The starting design was a 66-residue minibinder that laid two helices and an N-terminal loop against a bacterial tRNA pseudouridine synthase B. All structures and binding effects described here were predicted by computer, and none is an experimental finding.

Target sequence: MLRQHILKHVLSGLVIVDKPQGWTSHDVVAKMRRLAGTRKVGHAGTLDPMATGVLVIGINKATKLLTYIVGTSKTYDATIRLGQSTITDDAEGEIRRAVAALTGEILQVPSSVSAIKVDGERSYARARAGKDVQLAVRPVNILSFDVHRIQSTTDGLLDVEVTVSCSSGTYIRALARDLGTALGVGGHLTALRRTAVGPYGLDRTQTLESLQ

Starting binder sequence: QKNSPVIKYNPDDFLKAFRSAAELILEEGGDMPTDEEQDEILEIFGLSDSPDVAKKMKAIVKELQQ

Computed backbone of the complex, before any changes:
Amino acid sequence: MLRQHILKHVLSGLVIVDKPQGWTSHDVVAKMRRLAGTRKVGHAGTLDPMATGVLVIGINKATKLLTYIVGTSKTYDATIRLGQSTITDDAEGEIRRAVAALTGEILQVPSSVSAIKVDGERSYARARAGKDVQLAVRPVNILSFDVHRIQSTTDGLLDVEVTVSCSSGTYIRALARDLGTALGVGGHLTALRRTAVGPYGLDRTQTLESLQ
Amino acid sequence: QKNSPVIKYNPDDFLKAFRSAAELILEEGGDMPTDEEQDEILEIFGLSDSPDVAKKMKAIVKELQQ
């Protein structure tokens, strides 16, 4: 009843989806088009296939509202994996100081191998074609960067569990890389979950299963 | 239902995000939001009871239409 009622009442509206891992944002949009019986469906900010969490979907007239949501802040839970070969005995202190240095208004360079479009091309594809691609340095605001847990992995690395609140257009993958660079050990993202987009948190989401 | 109240978004953060979105829409040849759409946007962000935010939002729209 509730699922049918929601679909019947969504002539135009926002649906806040908890995207499962492995799905692209486009996959969710395609599913919503079938469920709502309309092609006029979009989303407010891409989530990569590896990521889970809040994806705001607009249907019919509500697609016009998505742009105002795209520009809002986001909150993420993430796991950043660090190498440990050069971190001193005070690893927690070094990590927390590097995190503090990456908090606030900073500049990001997106990954050259990410699916980031520059002038309508992916940066990786243009580099392989021999074109000189100047990746834009992007000002972002890291509103908060909270470290919850630092844990050794079985293979001698460190996992740092964090919550990040940030401005639109922030690349959490780049933040993980920059943390590792600041510590001299390298870093990358092993888990990512978007917990909020603007006013919408996980408590406002529905799973794809609940919507069927 | 666990989430009953509308969460009030930070007004300054909203106005920054709104300006950025409106500028992008204008750059792409789109239309500024109507008064009715502006009211809907404020409601989404929990700012319907914030007349100073509504006034600043309207001023941004007027500025960008020049």

The binder's first helix rested on target Thr67, Tyr68 and Thr72. Its second covered a largely hydrophobic patch including target Leu14, Leu65, Tyr68 and Tyr200, and formed a salt bridge to target Lys64. The loop reached target Ser73, Gly198 and Pro199.

The first variant changed tyrosine 9 to phenylalanine in the binder's loop. Tyr9 had hydrogen-bonded to target Ser73, including its backbone, and lain against Gly198 and Pro199. The mutation was predicted to leave the binder far less able to bind. No reliable pose emerged. Since phenylalanine lacks only the hydroxyl, that group probably helped seat the loop.

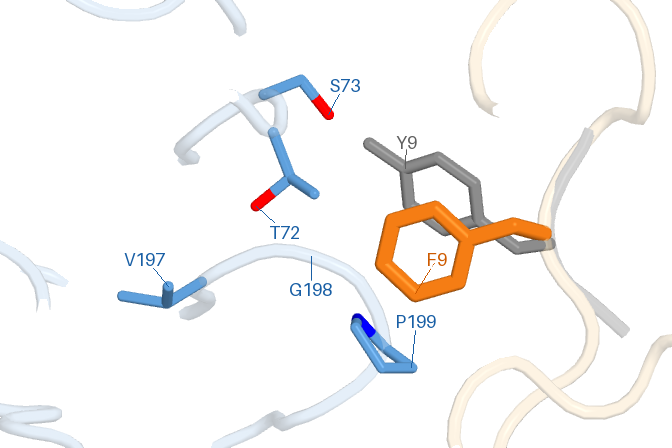
Tyrosine 9 to phenylalanine overlaid on the earlier pose near target Ser73, Gly198 and Pro199, with the old side chain gray, the new one orange and target residues blue. Here and below, any dashes link polar atoms that lie close in one sampled model; the text counts only contacts that most of the models share.

Tyrosine 9 to arginine replaced the same ring and its Ser73 bonds. The model treated this as a large downgrade to binding. Arg9 found no lasting partner, the binder moved, and its Ala21 left target Thr67. Arginine can donate hydrogen bonds, but its flexible, charged side chain apparently could not stand in for the ring.

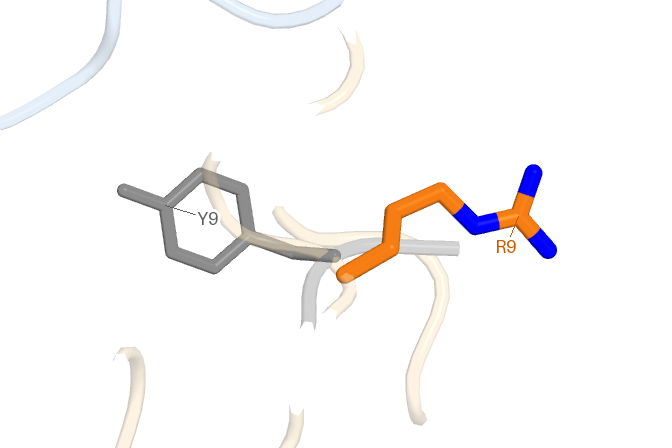
Tyrosine 9 to arginine, with the old binder overlaid on the new pose and no target residue near enough to draw.

Asparagine 3 to phenylalanine came together with alanine 17 to isoleucine. Asn3, in the loop, had no consistent target contact, while Ala17, in the first helix, touched target Thr72. Carrying both, the design was predicted to be a stronger binder, and it became the running best. Ile17 reached target Gly71 as well as Thr72, Phe3 made no lasting contact, and binder Ser4 gained a hydrogen bond to target Asp203. The larger side chain at 17 may have filled spare room, but neither mutation was tested alone.

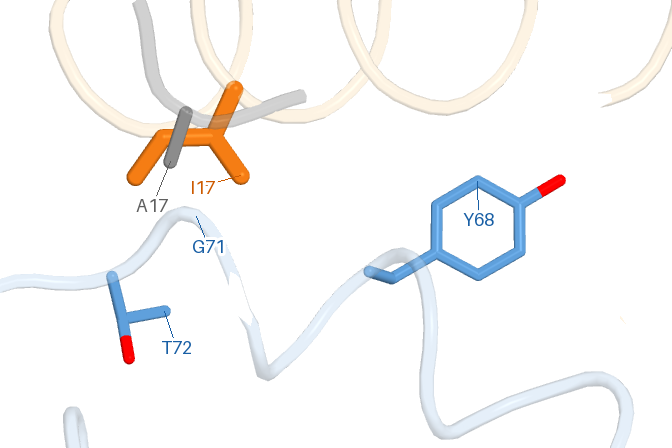
Alanine 17 to isoleucine beside target Tyr68, Gly71 and Thr72.

The next variant combined tyrosine 9 to isoleucine with glutamate 40 to alanine. Tyr9 sat against target Thr72 and Gly198 and bonded to Ser73, while Glu40, in the second helix, only grazed target Leu65. The pair was a large predicted loss for binding, and no dependable pose was found. Earlier results made the missing tyrosine the likelier cause, though Ala40 could have contributed.

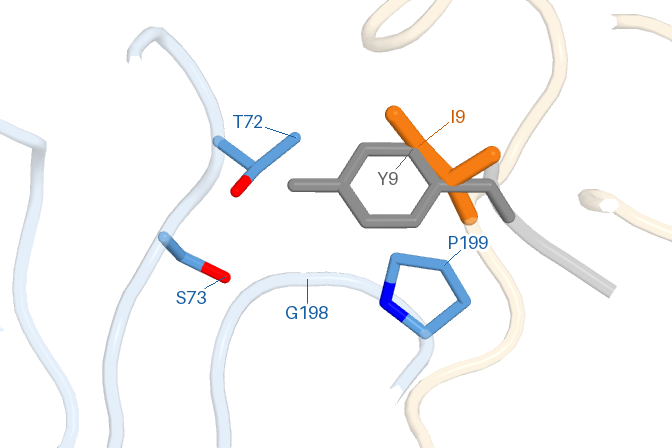
Tyrosine 9 to isoleucine overlaid on the earlier pose near target Thr72, Ser73, Gly198 and Pro199.

Phenylalanine 45 to lysine altered a second-helix residue that rested on target Thr72. Predicted affinity fell sharply relative to the running best. In a shifted pose, Lys45 hydrogen-bonded to target Tyr200 and the Ile69 backbone, and the binder's N-terminus found new partners, but its Tyr9 lost target Ser73 and Gly198. The new bonds apparently did not compensate for putting a charge where a nonpolar ring had been.

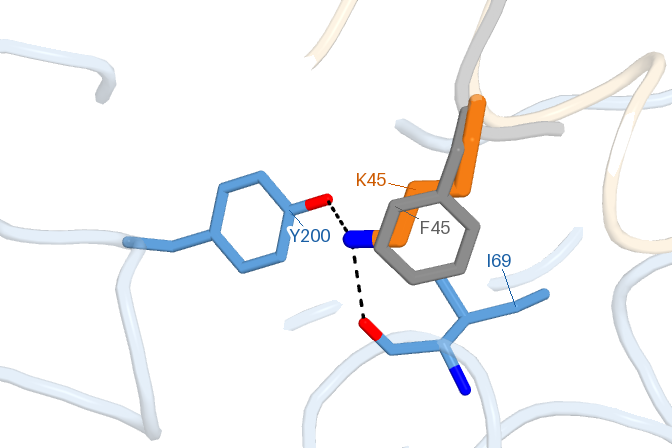
Phenylalanine 45 to lysine near target Ile69 and Tyr200, with the old binder overlaid on the new pose.

Phenylalanine 18 to methionine exchanged a first-helix ring that leaned on target Tyr68. This was expected to leave the binder less able to bind. Met18 still touched Tyr68, and binder Phe45 joined it, but the Ser4 bond to target Asp203 and a Tyr9 bond to target Ser73 disappeared. A rigid ring may have supported this arrangement better than a flexible chain.

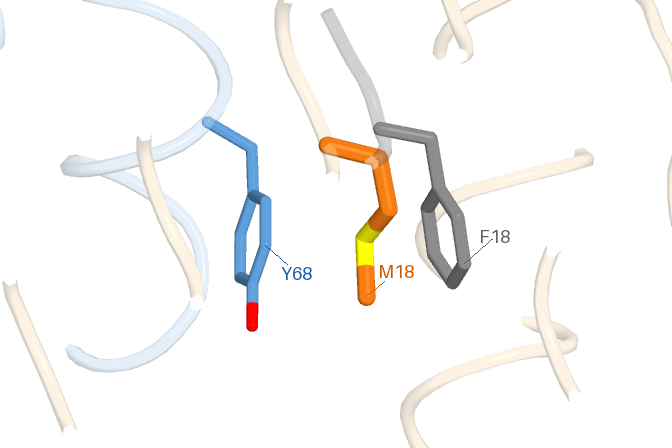
Phenylalanine 18 to methionine beside target Tyr68.

Serine 4 to tyrosine was paired with isoleucine 41 to aspartate. Ser4 bonded to target Asp203, and Ile41, in the second helix, covered target Leu65 and Tyr68. Together they amounted to a severe downgrade in predicted binding, with no trustworthy pose. Burying a carboxylate against hydrophobic side chains was a plausible cause, although the effect of Tyr4 could not be separated.

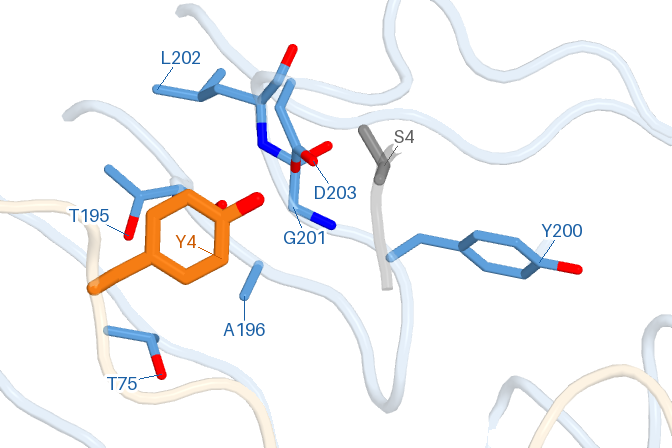
Serine 4 to tyrosine overlaid on the earlier pose near target Tyr200, Gly201, Leu202 and Asp203.

Isoleucine 17 to valine shortened the side chain lying on target Gly71 and Thr72. The modelled binder was about as strong as the running best, which was retained. Val17 kept both contacts, suggesting that either branched hydrophobic residue was enough.

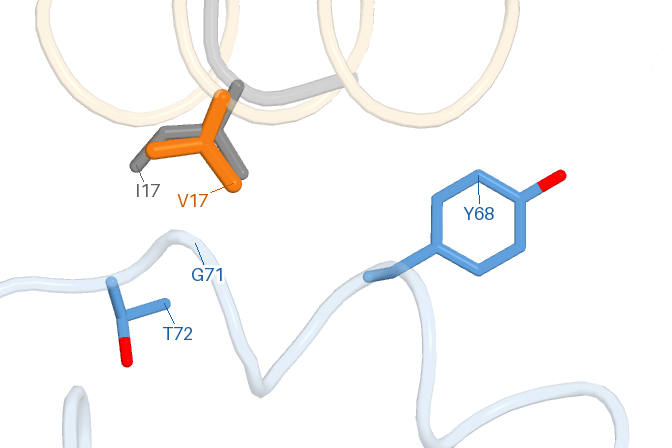
Isoleucine 17 to valine beside target Tyr68, Gly71 and Thr72.

Glutamate 37 to glutamine removed the charge from the second-helix residue that formed the salt bridge with target Lys64. It was a heavy loss for computed binding. Gln37 held no stable contact, the pose changed, and binder Ser4 let go of target Asp203. Because the two side chains are similar in size, the negative charge probably helped position the helix.

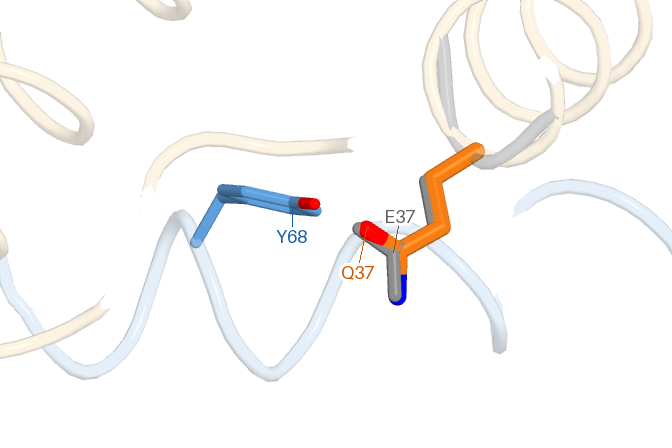
Glutamate 37 to glutamine near target Tyr68, with the old binder overlaid on the new pose.

Alanine 22 to glutamate and leucine 24 to alanine changed two first-helix residues that just brushed target Tyr68 and Thr67, respectively. Predicted affinity roughly matched the running best, and neither mutation was kept. Glu22 hydrogen-bonded to Tyr68, and binder Ile17 and Phe45 also reached that ring. Ala24 had no regular contact, however, and binder Ala21 and Ile25 came off Thr67. These and other gains and losses may have cancelled.

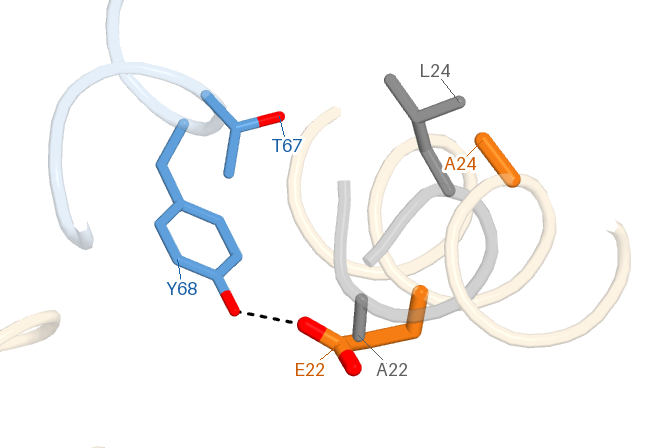
Alanine 22 to glutamate and leucine 24 to alanine beside target Thr67 and Tyr68.

Isoleucine 44 to lysine changed the second-helix residue nestled among target Leu14, Leu65 and Tyr200. The variant was predicted to be much less able to bind, and it had no credible pose. That hydrophobic pocket probably offered little to offset burying a charge.

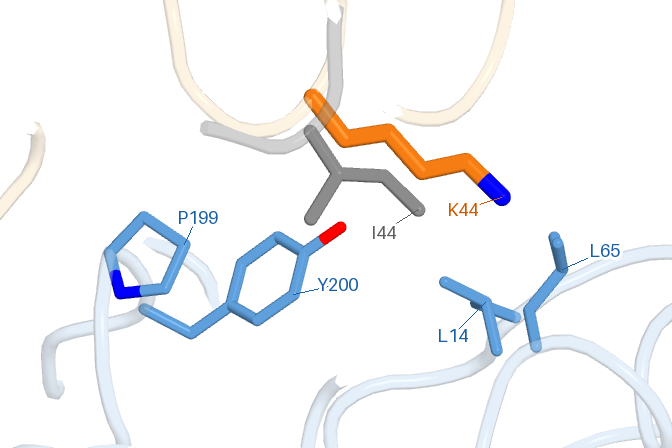
Isoleucine 44 to lysine overlaid on the earlier pose among target Leu14, Leu65, Pro199 and Tyr200.

Phenylalanine 45 to glutamate put an acid in place of the ring on target Thr72. The calculation made it a major downgrade to binding and yielded no convincing pose. With lysine also disfavored, the site seemed to need nonpolar bulk rather than either charge.

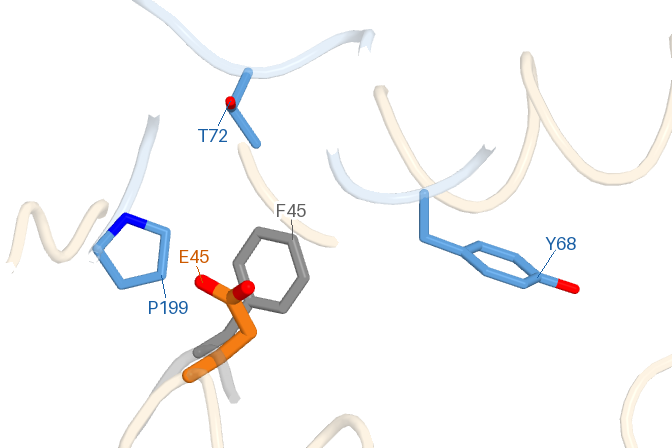
Phenylalanine 45 to glutamate overlaid on the earlier pose near target Tyr68, Thr72 and Pro199.

Glutamate 40 to aspartate shortened the acid at the edge of target Leu65. With it, the design was predicted to bind more strongly and became the running best. Asp40 still only skimmed Leu65, while binder Phe45 gained target Tyr68 and Ser4 lost its bond to target Asp203. These small changes did not clearly explain the improvement.

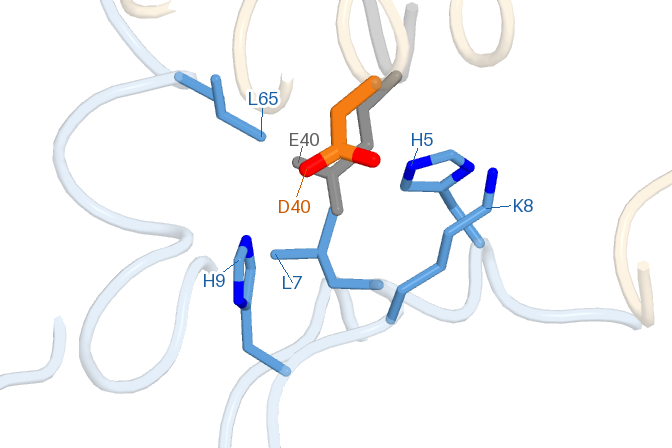
Glutamate 40 to aspartate near target His5, Lys8, His9 and Leu65.

Serine 4 to proline changed a loop residue that by then only lightly touched target Arg3 and Arg204. This was a predicted gain for binding and was carried forward. Pro4 settled onto target Leu14, Ile16 and Tyr200. Binder Lys2 formed a backbone-to-backbone hydrogen bond with Leu14, and binder Val6 met target Pro199 and Tyr200, although Tyr9 gave up target Thr72 and its bond to the Ser73 backbone. Proline likely both stiffened the loop and gave it a nonpolar surface for this patch.

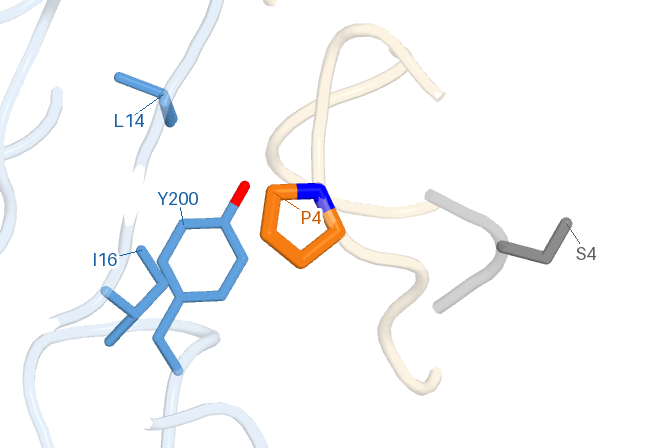
Serine 4 to proline beside target Leu14, Ile16 and Tyr200, with the old binder overlaid on the new pose.

Isoleucine 44 to phenylalanine enlarged the residue now touching target Leu14, Leu65, Ile69 and Tyr200. Computed affinity dropped far below the running best. Phe44 traded Leu65 for Pro199, and binder Tyr9 regained its earlier contacts, but Lys2 and Pro4 lost target Leu14, and Pro4 also left Ile16. The ring may have crowded out the loop, suggesting that the pocket selected for shape as well as hydrophobicity.

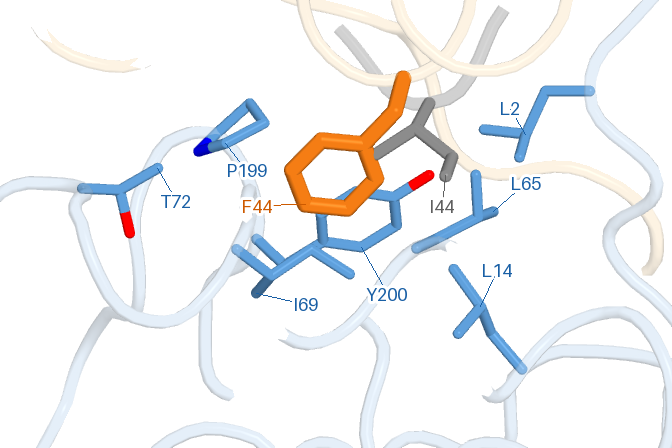
Isoleucine 44 to phenylalanine among target Leu14, Leu65, Ile69, Pro199 and Tyr200.

Tyrosine 9 to lysine replaced a ring that now rested only on target Gly198 and Pro199. The variant was expected to bind far less well. Lys9 found no stable partner, and as the binder shifted, its Pro4, Ile17 and Asp40 lost target Leu14, Gly71 and Leu65, respectively. Even without its Ser73 bonds, tyrosine appeared to anchor the loop.

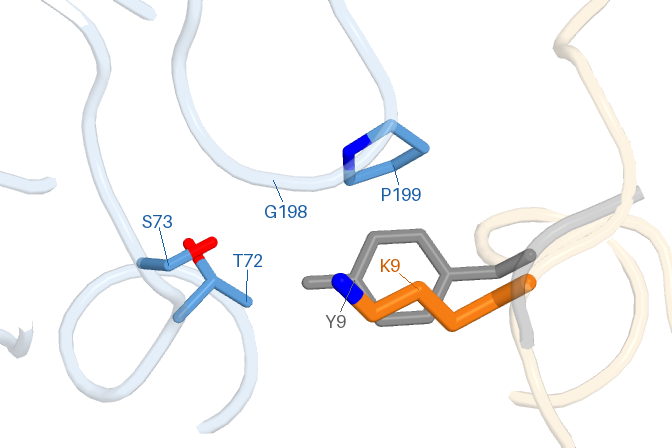
Tyrosine 9 to lysine near target Thr72, Ser73, Gly198 and Pro199.

Isoleucine 17 to lysine introduced a charge at the contact with target Gly71 and Thr72. It counted as a steep downgrade in modelled binding. Lys17 made no lasting contact, the pose moved, and binder Lys2 and Pro4 lost their respective holds on target Leu14 and Tyr200. Given that valine was tolerated, the site probably needed a compact nonpolar group.

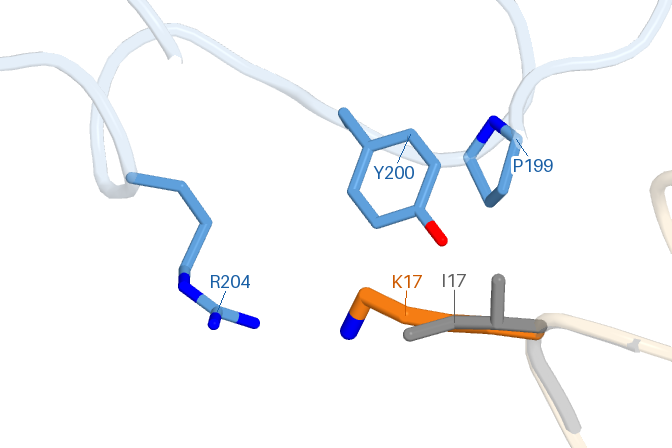
Isoleucine 17 to lysine near target Pro199, Tyr200 and Arg204, with the old binder overlaid on the new pose.

The best design overall carried asparagine 3 to phenylalanine, serine 4 to proline, alanine 17 to isoleucine and glutamate 40 to aspartate. It was predicted to bind far better than the starting design, with a confidently modelled interface in which binder Phe3 now lay on target Leu14 and Leu65.

Final binder sequence: QKFPPVIKYNPDDFLKIFRSAAELILEEGGDMPTDEEQDDILEIFGLSDSPDVAKKMKAIVKELQQ

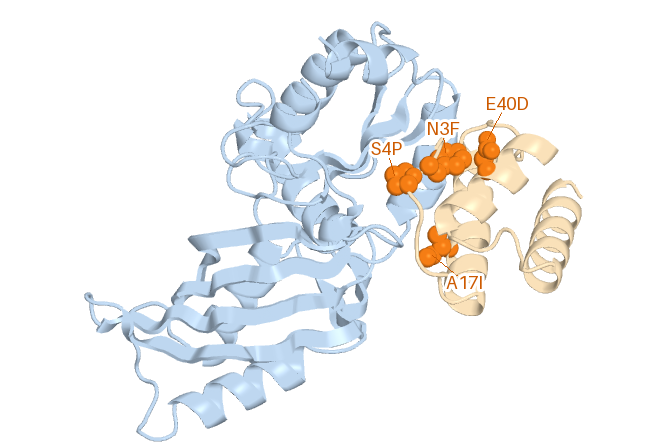
The final complex, with the target pale blue, the binder pale orange and side chains that differ from the start as orange spheres.

The predictions favored a binder that covered this target's hydrophobic surface with closely fitting side chains. On the helices, that meant isoleucine or valine at 17 over target Gly71 and Thr72, Phe18 against Tyr68, Ile44 among Leu14, Leu65, Ile69 and Tyr200, and Phe45 on Thr72 and Pro199. Binder Ile41 covered target Leu65 and Tyr68, though it was never changed alone. In the loop, the predictions favored Pro4 on target Leu14, Ile16 and Tyr200, and specifically tyrosine at 9 over Gly198 and Pro199. They also preferred aspartate to glutamate at 40, and glutamate to glutamine at 37, although the final model no longer showed the salt bridge to target Lys64. The changes they disfavored were charges at binder positions 9, 17, 44, 45 and probably 41, an aromatic ring at 44, and loss of the ring at 18.